The target is a BrnT family toxin from Pseudomonadota: MYVMFDPVKDVANLAKHGVALSFAEALEWAESWVWMDVRRDYGEDRQCALVPNGQRLYFVAFVDRGEVRRVISLRKANQREVKIYVDNN

The starting design is a 66-residue minibinder: NPLPLSFAERQRLGKQIIELKEEKGMSAEEAIKYLIKKNAGDPATVEFLKMVLETAKIDAAEDANQ

Structure prediction before any mutation:
């Protein structure tokens, strides 16, 4: 599995959330908690994950196709998401 | 012919947007528009920032619909 992202969305994500999509390459994906987002029709199989990097947790939205993980958005996890991650790991 | 921006150049522009938001109270859209004007002599930067602006508008519209 390797991470890809749109260079334009990378800068837009940095502007919006203070974290670039390119940072997803540094995340500890082996420790991720992943679920399918089925609340909306995205026209694609969109997934969400809570993924650590050191002592911080991140929320990631992405689409997998084969060995490629296309990252759509990335931000620091909020307190509720941290609790969910701790409760399930 | 404008050349593609490097990763470092794109990151610098992103940090400038954040600075404008935090220090000047601009929205992301306002900050991007400001930088487009400031960089008018650099077509590659302007074209890139116009694409970022469009993405930011789409993201804002999607957030409003949630």
């Amino acid at each position: 599995m390797y991470v890809m992202f749109d260079p334009v969305k990378d800068v837009a994500n940095l502007a919006k959330h203070g974290v670039a999509l390119s940072f997803a390459e540094a995340l500890e994906w082996a420790e991720s908690w992943v679920w399918m987002d089925v609340r909306r029709d995205y026209g694609e199989d969109r997934q969400c994950a809570l993924v650590p990097n050191g002592q911080r947790l991140y929320f990631v939205a992405f689409v997998d196709r084969g060995e490629v993980r296309r990252v759509i958005s990335l931000r620091k996890a909020n307190q509720r998401e941290v609790k969910i991650y701790v409760d399930n790991n | 012919n404008p050349l593609p921006l490097s990763f470092a150049e794109r990151q610098r522009l992103g940090k400038q947007i954040i600075e404008l938001k935090e220090e000047k109270g601009m929205s992301a859209e306002e900050a991007i528009k400001y930088l487009i004007k400031k960089n008018a002599g650099d077509p590659a930067t302007v074209e890139f920032l116009k694409m970022v602006l469009e993405t930011a508008k789409i993201d804002a519209a999607e957030d409003a619909n949630q």

The site centers on a target helix running from Pro7 to His17, where nonpolar Val8, Val11, Ala12, Leu14 and Ala15 lie among charged Lys9, Asp10 and Lys16. The binder meets it with its first and third helices. All structures and outcomes here are computed, and none has been checked by experiment. Each design is built on and compared with the best so far, called the template.

What happens on changing the binder's glycine 14 to tyrosine and phenylalanine 48 to histidine?

The pair is predicted to be damaging. In the template, Gly14 in helix 1 grazes target Val11 and Leu14, while Phe48 in helix 3 covers Pro7, Val8 and Val11. The mutant cannot be placed reliably. Crowding at 14 or added polarity at 48 could be responsible.

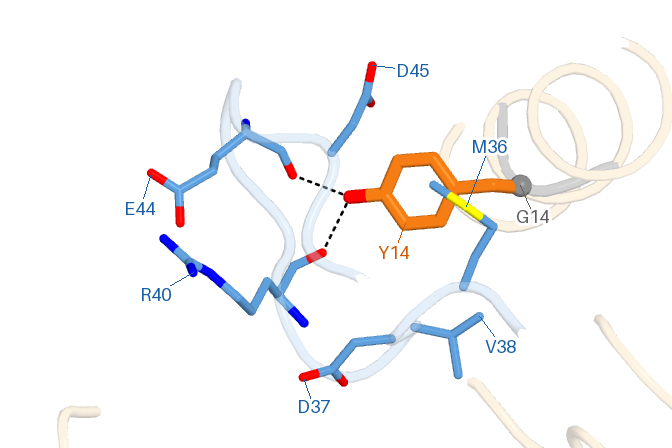
Glycine 14 to tyrosine, template overlaid, near target Met36, Val38 and Arg40, with the old side chain gray, the new one orange and target residues blue. Throughout, dashed lines are the polar contacts of just the one model drawn; the discussion ignores those that don't recur across predictions.

What about arginine 10 to glutamate with valine 52 to asparagine?

These mutations are predicted to be tolerated, and the template stays. The binder sits differently, however. Its Arg10 lies against target Pro7 and its Val52 against Val8, Val11 and Ala12, whereas both replacements hydrogen-bond to the backbone around target Met36. A similar outcome can thus conceal a different interface.

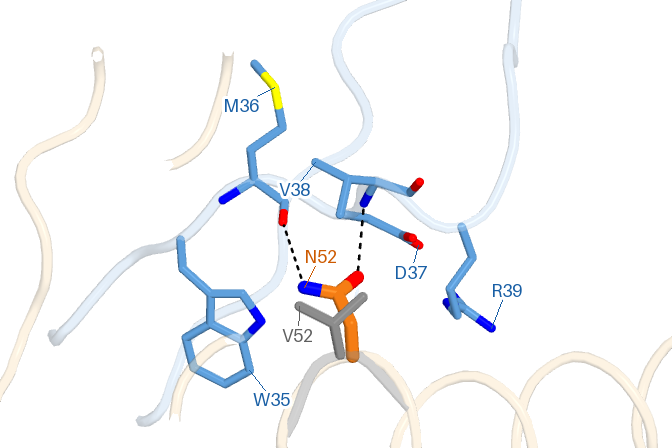
Valine 52 to asparagine, template overlaid, beside target Trp35 through Arg39.

How does threonine 55 to glutamine, in helix 3, fare?

It is predicted to be strongly advantageous and becomes the template. Threonine touches only target Ala12, while glutamine also rests against Lys9. The larger side chain probably fills the space between the helices better.

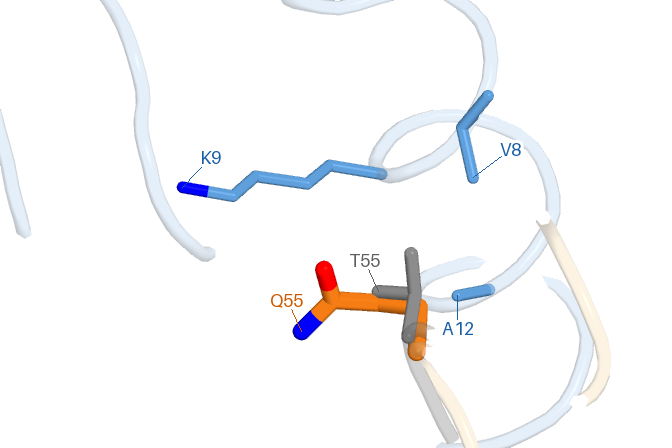
Threonine 55 to glutamine, with target Val8, Lys9 and Ala12.

What does alanine 28 to isoleucine do in helix 2?

This mutation is predicted to be advantageous and is carried forward. Alanine only brushes target Ala15, but isoleucine reaches Lys16, whose hydrocarbon stem plausibly suits a nonpolar neighbor. Elsewhere, binder Gln11 gains a hydrogen bond to target Asp10.

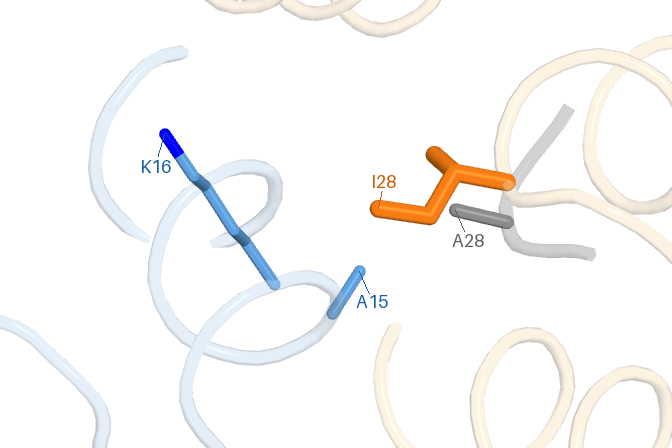
Alanine 28 to isoleucine, with target Ala15 and Lys16.

What follows from glutamine 11 to valine plus glutamate 62 to methionine?

Together they are predicted to be severely damaging. In helix 1, valine cannot keep glutamine's hydrogen bond to target Asp10 and scarcely reaches Leu14. In helix 3, Met62 retains a backbone hydrogen bond to target Arg40 and adds packing against Arg40 and Tyr42. Binder Phe7 also leaves target Ser22. The lost Asp10 bond may matter, though neither mutation is tested alone.

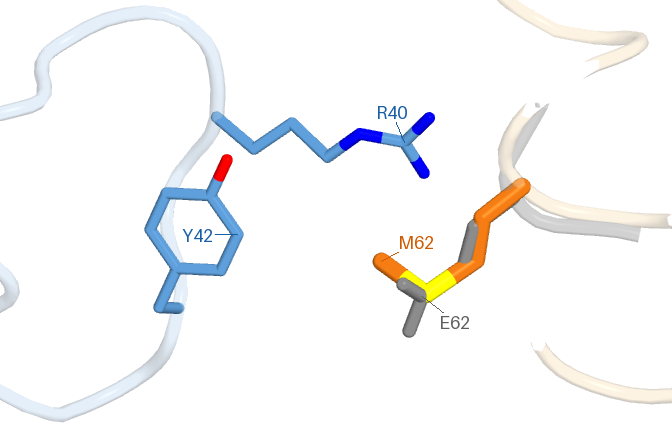
Glutamate 62 to methionine, with target Arg40 and Tyr42.

And isoleucine 28 to tryptophan?

The change is predicted to be strongly damaging. Tryptophan lies against target Ala15 instead of Lys16. The binder also loses the contacts of its Gln11 with Asp10, Ile18 with Ala15 and Phe48 with Pro7. New contacts with target Val8 and Arg39, and a salt bridge to Lys9, do not compensate. The bulky ring seems to shift how the binder is seated.

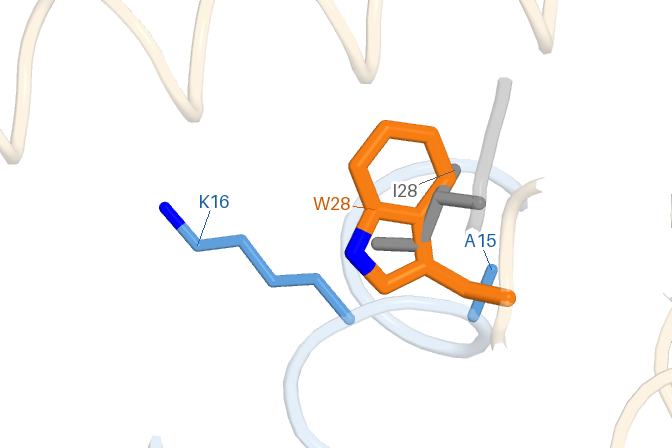
Isoleucine 28 to tryptophan, with target Ala15 and Lys16.

How do phenylalanine 7 to isoleucine and isoleucine 28 to leucine compare with the template?

They are predicted to be damaging, so Ile28 stays. Position 7, early in helix 1, gives up target Ser22 and finds no lasting partner. Leu28 meets target Ala15 rather than Lys16, and the bond from binder Gln11 to Asp10 disappears again. Leucine and isoleucine are equal in size, so shape may matter at 28, although the mutation at 7 could contribute.

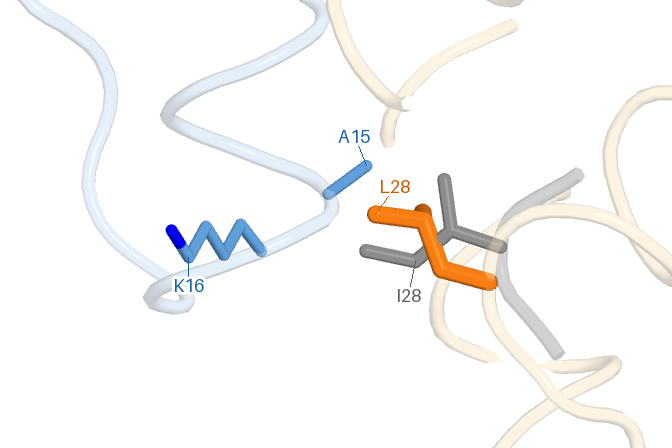
Isoleucine 28 to leucine, with target Ala15 and Lys16.

What comes of arginine 10 to valine alongside valine 52 to isoleucine?

A severely damaging effect is predicted. In the template, these residues touch target Pro7 from helix 1 and Val11 and Ala12 from helix 3. The mutant has no dependable placement, so its contacts cannot show which mutation is responsible.

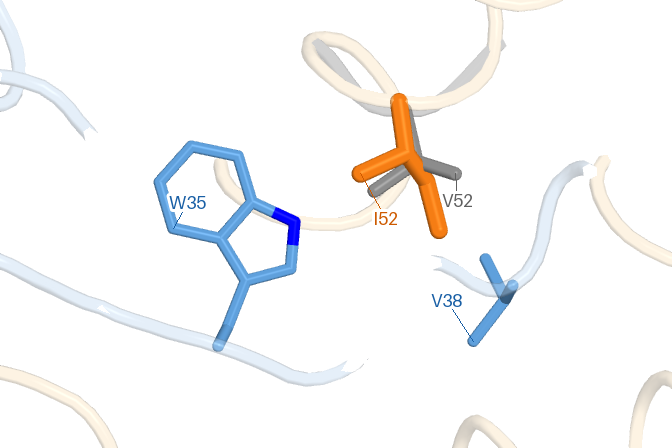
Valine 52 to isoleucine, template overlaid, near target Trp35 and Val38.

What if the only mutation is arginine 10 to tryptophan?

This is predicted to be strongly damaging. The binder adopts another orientation, with position 10 leaving target Pro7 to lie against Trp35 and Val38 and hydrogen-bond to the Met36 backbone. Every design that replaces Arg10 moves or becomes uncertain in placement, suggesting that arginine helps favor the original arrangement.

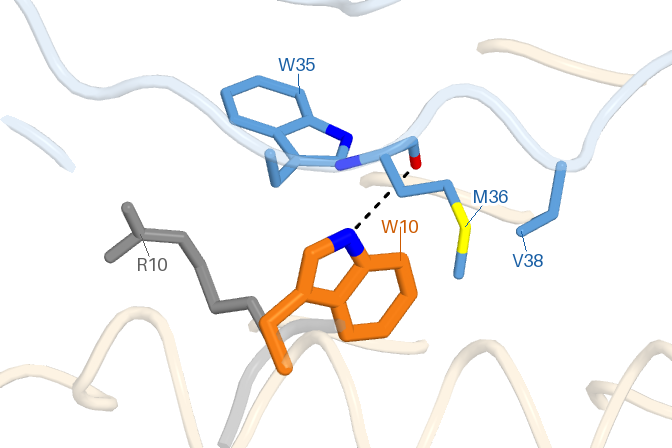
Arginine 10 to tryptophan, template overlaid, with target Trp35, Met36 and Val38.

How does the binder respond to glycine 14 to isoleucine and methionine 51 to leucine?

The combination is predicted to be highly damaging. Gly14 sits close to target Val11 and Leu14, and Met51 in helix 3 rests on Val8, but after mutation no trustworthy arrangement emerges. There may be too little room for a side chain at 14, though Leu51 could share the blame.

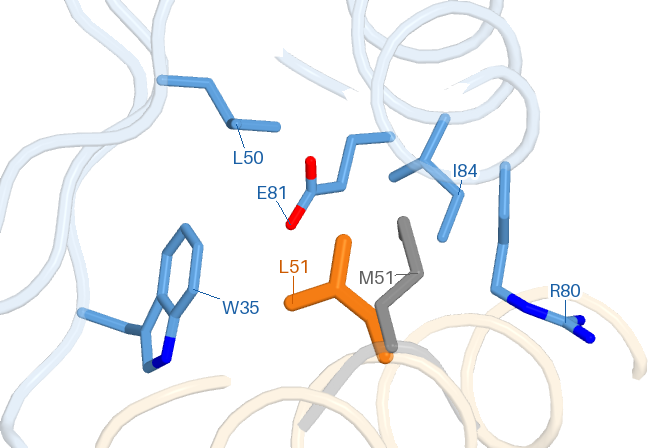
Methionine 51 to leucine, template overlaid, near target Trp35, Leu50 and Ile84.

What about two mutations in helix 1, phenylalanine 7 to aspartate and isoleucine 18 to histidine?

They are predicted to be advantageous, and both enter the template. Asp7 lacks phenylalanine's contact with target Ser22 and makes no stable replacement. Where Ile18 touches target Leu14 and Ala15, His18 hydrogen-bonds to the Ala15 backbone and nestles against Ala15, His17 and Gly18. A polar ring plausibly suits this helix end, where backbone carbonyls tend to be exposed, but the credit cannot be divided between the mutations.

Nearby, binder Lys15 gains contact with target Leu14, and binder Lys21 trades its bond to Ala15 for packing against Lys16. The binder's Arg10 and Phe48 both leave target Pro7.

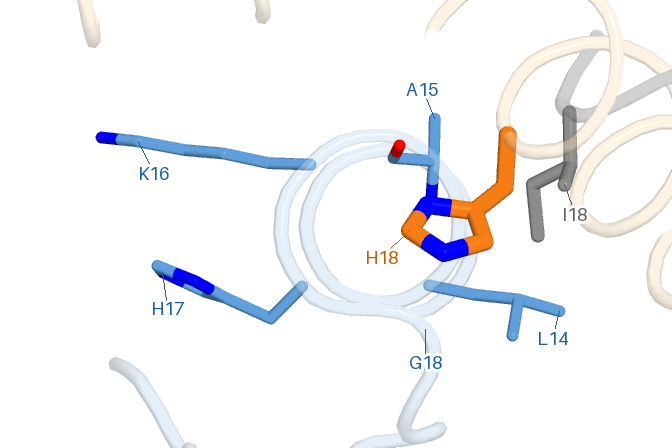
Isoleucine 18 to histidine, with target Leu14 through Gly18.

What is the effect of glycine 14 to tryptophan?

It is predicted to be severely damaging. Glycine skims target Val11, Leu14 and Ala15, while the tryptophan design cannot be positioned with confidence. This single mutation supports the inference that the helices approach too closely here to admit a bulky side chain.

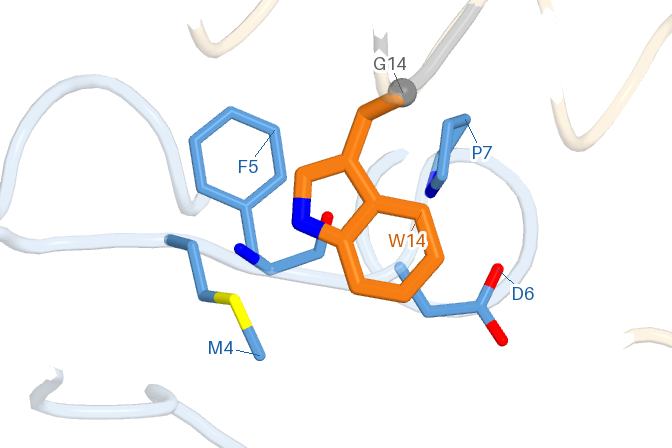
Glycine 14 to tryptophan, template overlaid, near target Met4 through Pro7.

Where does isoleucine 17 to leucine leave the design?

The mutation is predicted to be tolerated, and the template is unchanged. Both residues reach from helix 1 to target Ala15, so either nonpolar shape appears to serve.

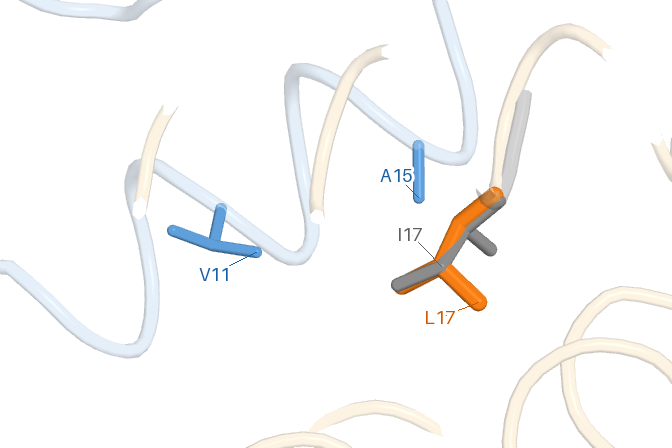
Isoleucine 17 to leucine, with target Val11 and Ala15.

What do methionine 51 to arginine and glutamine 55 to isoleucine do in helix 3?

The pair is predicted to be tolerated but is not adopted. Arg51 keeps methionine's contact with target Val8, presumably through its hydrocarbon stem. Ile55 retains target Ala12 while dropping Val8 and Lys9. Glutamine's extra contacts may therefore be dispensable given enough bulk, or Arg51 may offset their loss.

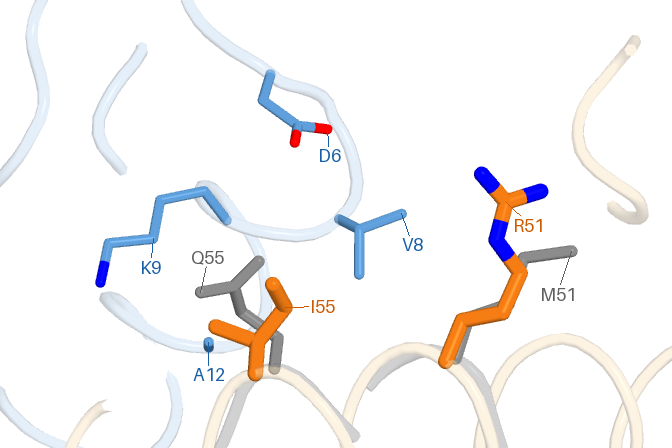
Glutamine 55 to isoleucine and methionine 51 to arginine, with target Asp6, Val8, Lys9 and Ala12.

How about aspartate 59 to glutamate, a turn farther along?

This is predicted to be tolerated, with no real change, so Asp59 stays. Its salt bridge to target Lys9 gives way to glancing contacts with Ala12 and Lys16. That bridge apparently contributes little, as is common for charge pairs exposed to water.

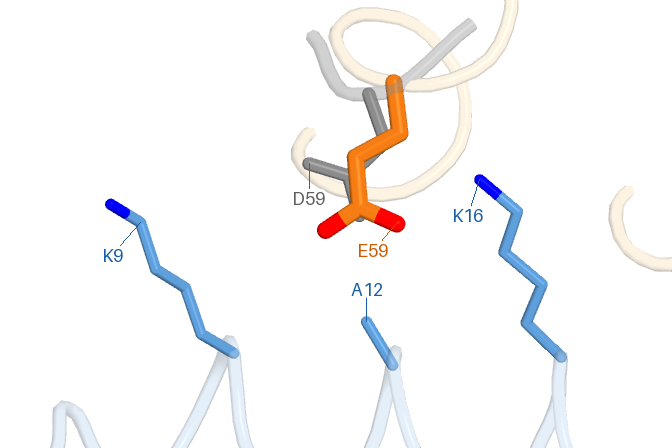
Aspartate 59 to glutamate, with target Lys9, Ala12 and Lys16.

What happens with glutamine 55 to glycine?

The mutation is predicted to be strongly damaging. Contacts with target Val8, Lys9 and Ala12 vanish, and a backbone hydrogen bond gained between binder Glu62 and target Arg40 does not make up for them. Glycine probably leaves a gap and may also loosen helix 3.

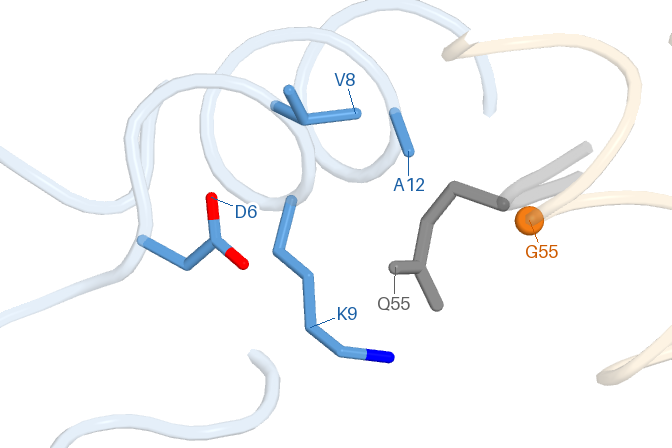
Glutamine 55 to glycine, with target Asp6, Val8, Lys9 and Ala12.

Which design is best overall?

It combines phenylalanine 7 to aspartate, isoleucine 18 to histidine, alanine 28 to isoleucine and threonine 55 to glutamine. Its interface is modelled with confidence, and it is predicted to be far better than the start: NPLPLSDAERQRLGKQIHELKEEKGMSIEEAIKYLIKKNAGDPATVEFLKMVLEQAKIDAAEDANQ

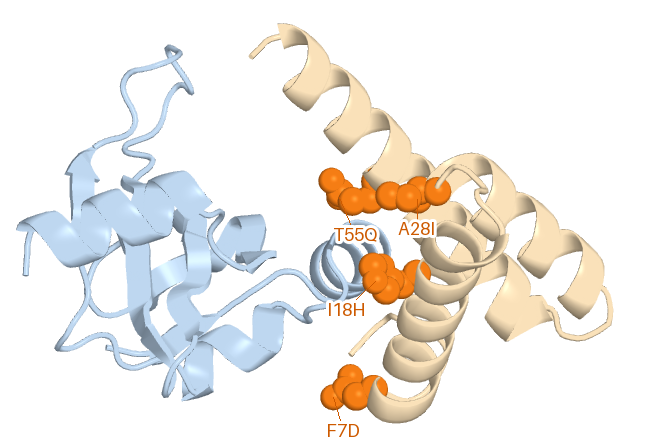
The final complex, with the target pale blue, the binder pale orange and side chains that differ from the start as orange spheres.

What does this target want from a binder?

The predictions favor close coverage of the target helix. Binder Ile17, Phe48, Met51 and Val52 supply nonpolar surface for target Val8, Val11, Ala12 and Ala15, helped by a substantial side chain such as glutamine at 55 and by isoleucine at 28 against target Lys16. Around that core, the favored design has hydrogen bonds from Gln11 to target Asp10 and from His18 to the Ala15 backbone, though neither bond is tested in isolation. Leucine at 17, glutamate at 59, and arginine at 51 paired with isoleucine at 55 are all accommodated.

The predictions also favor keeping the binder's Gly14 and Arg10. They argue against bulk at 14, tryptophan at 10 or 28, probably leucine at 28, and removing the side chain at 55.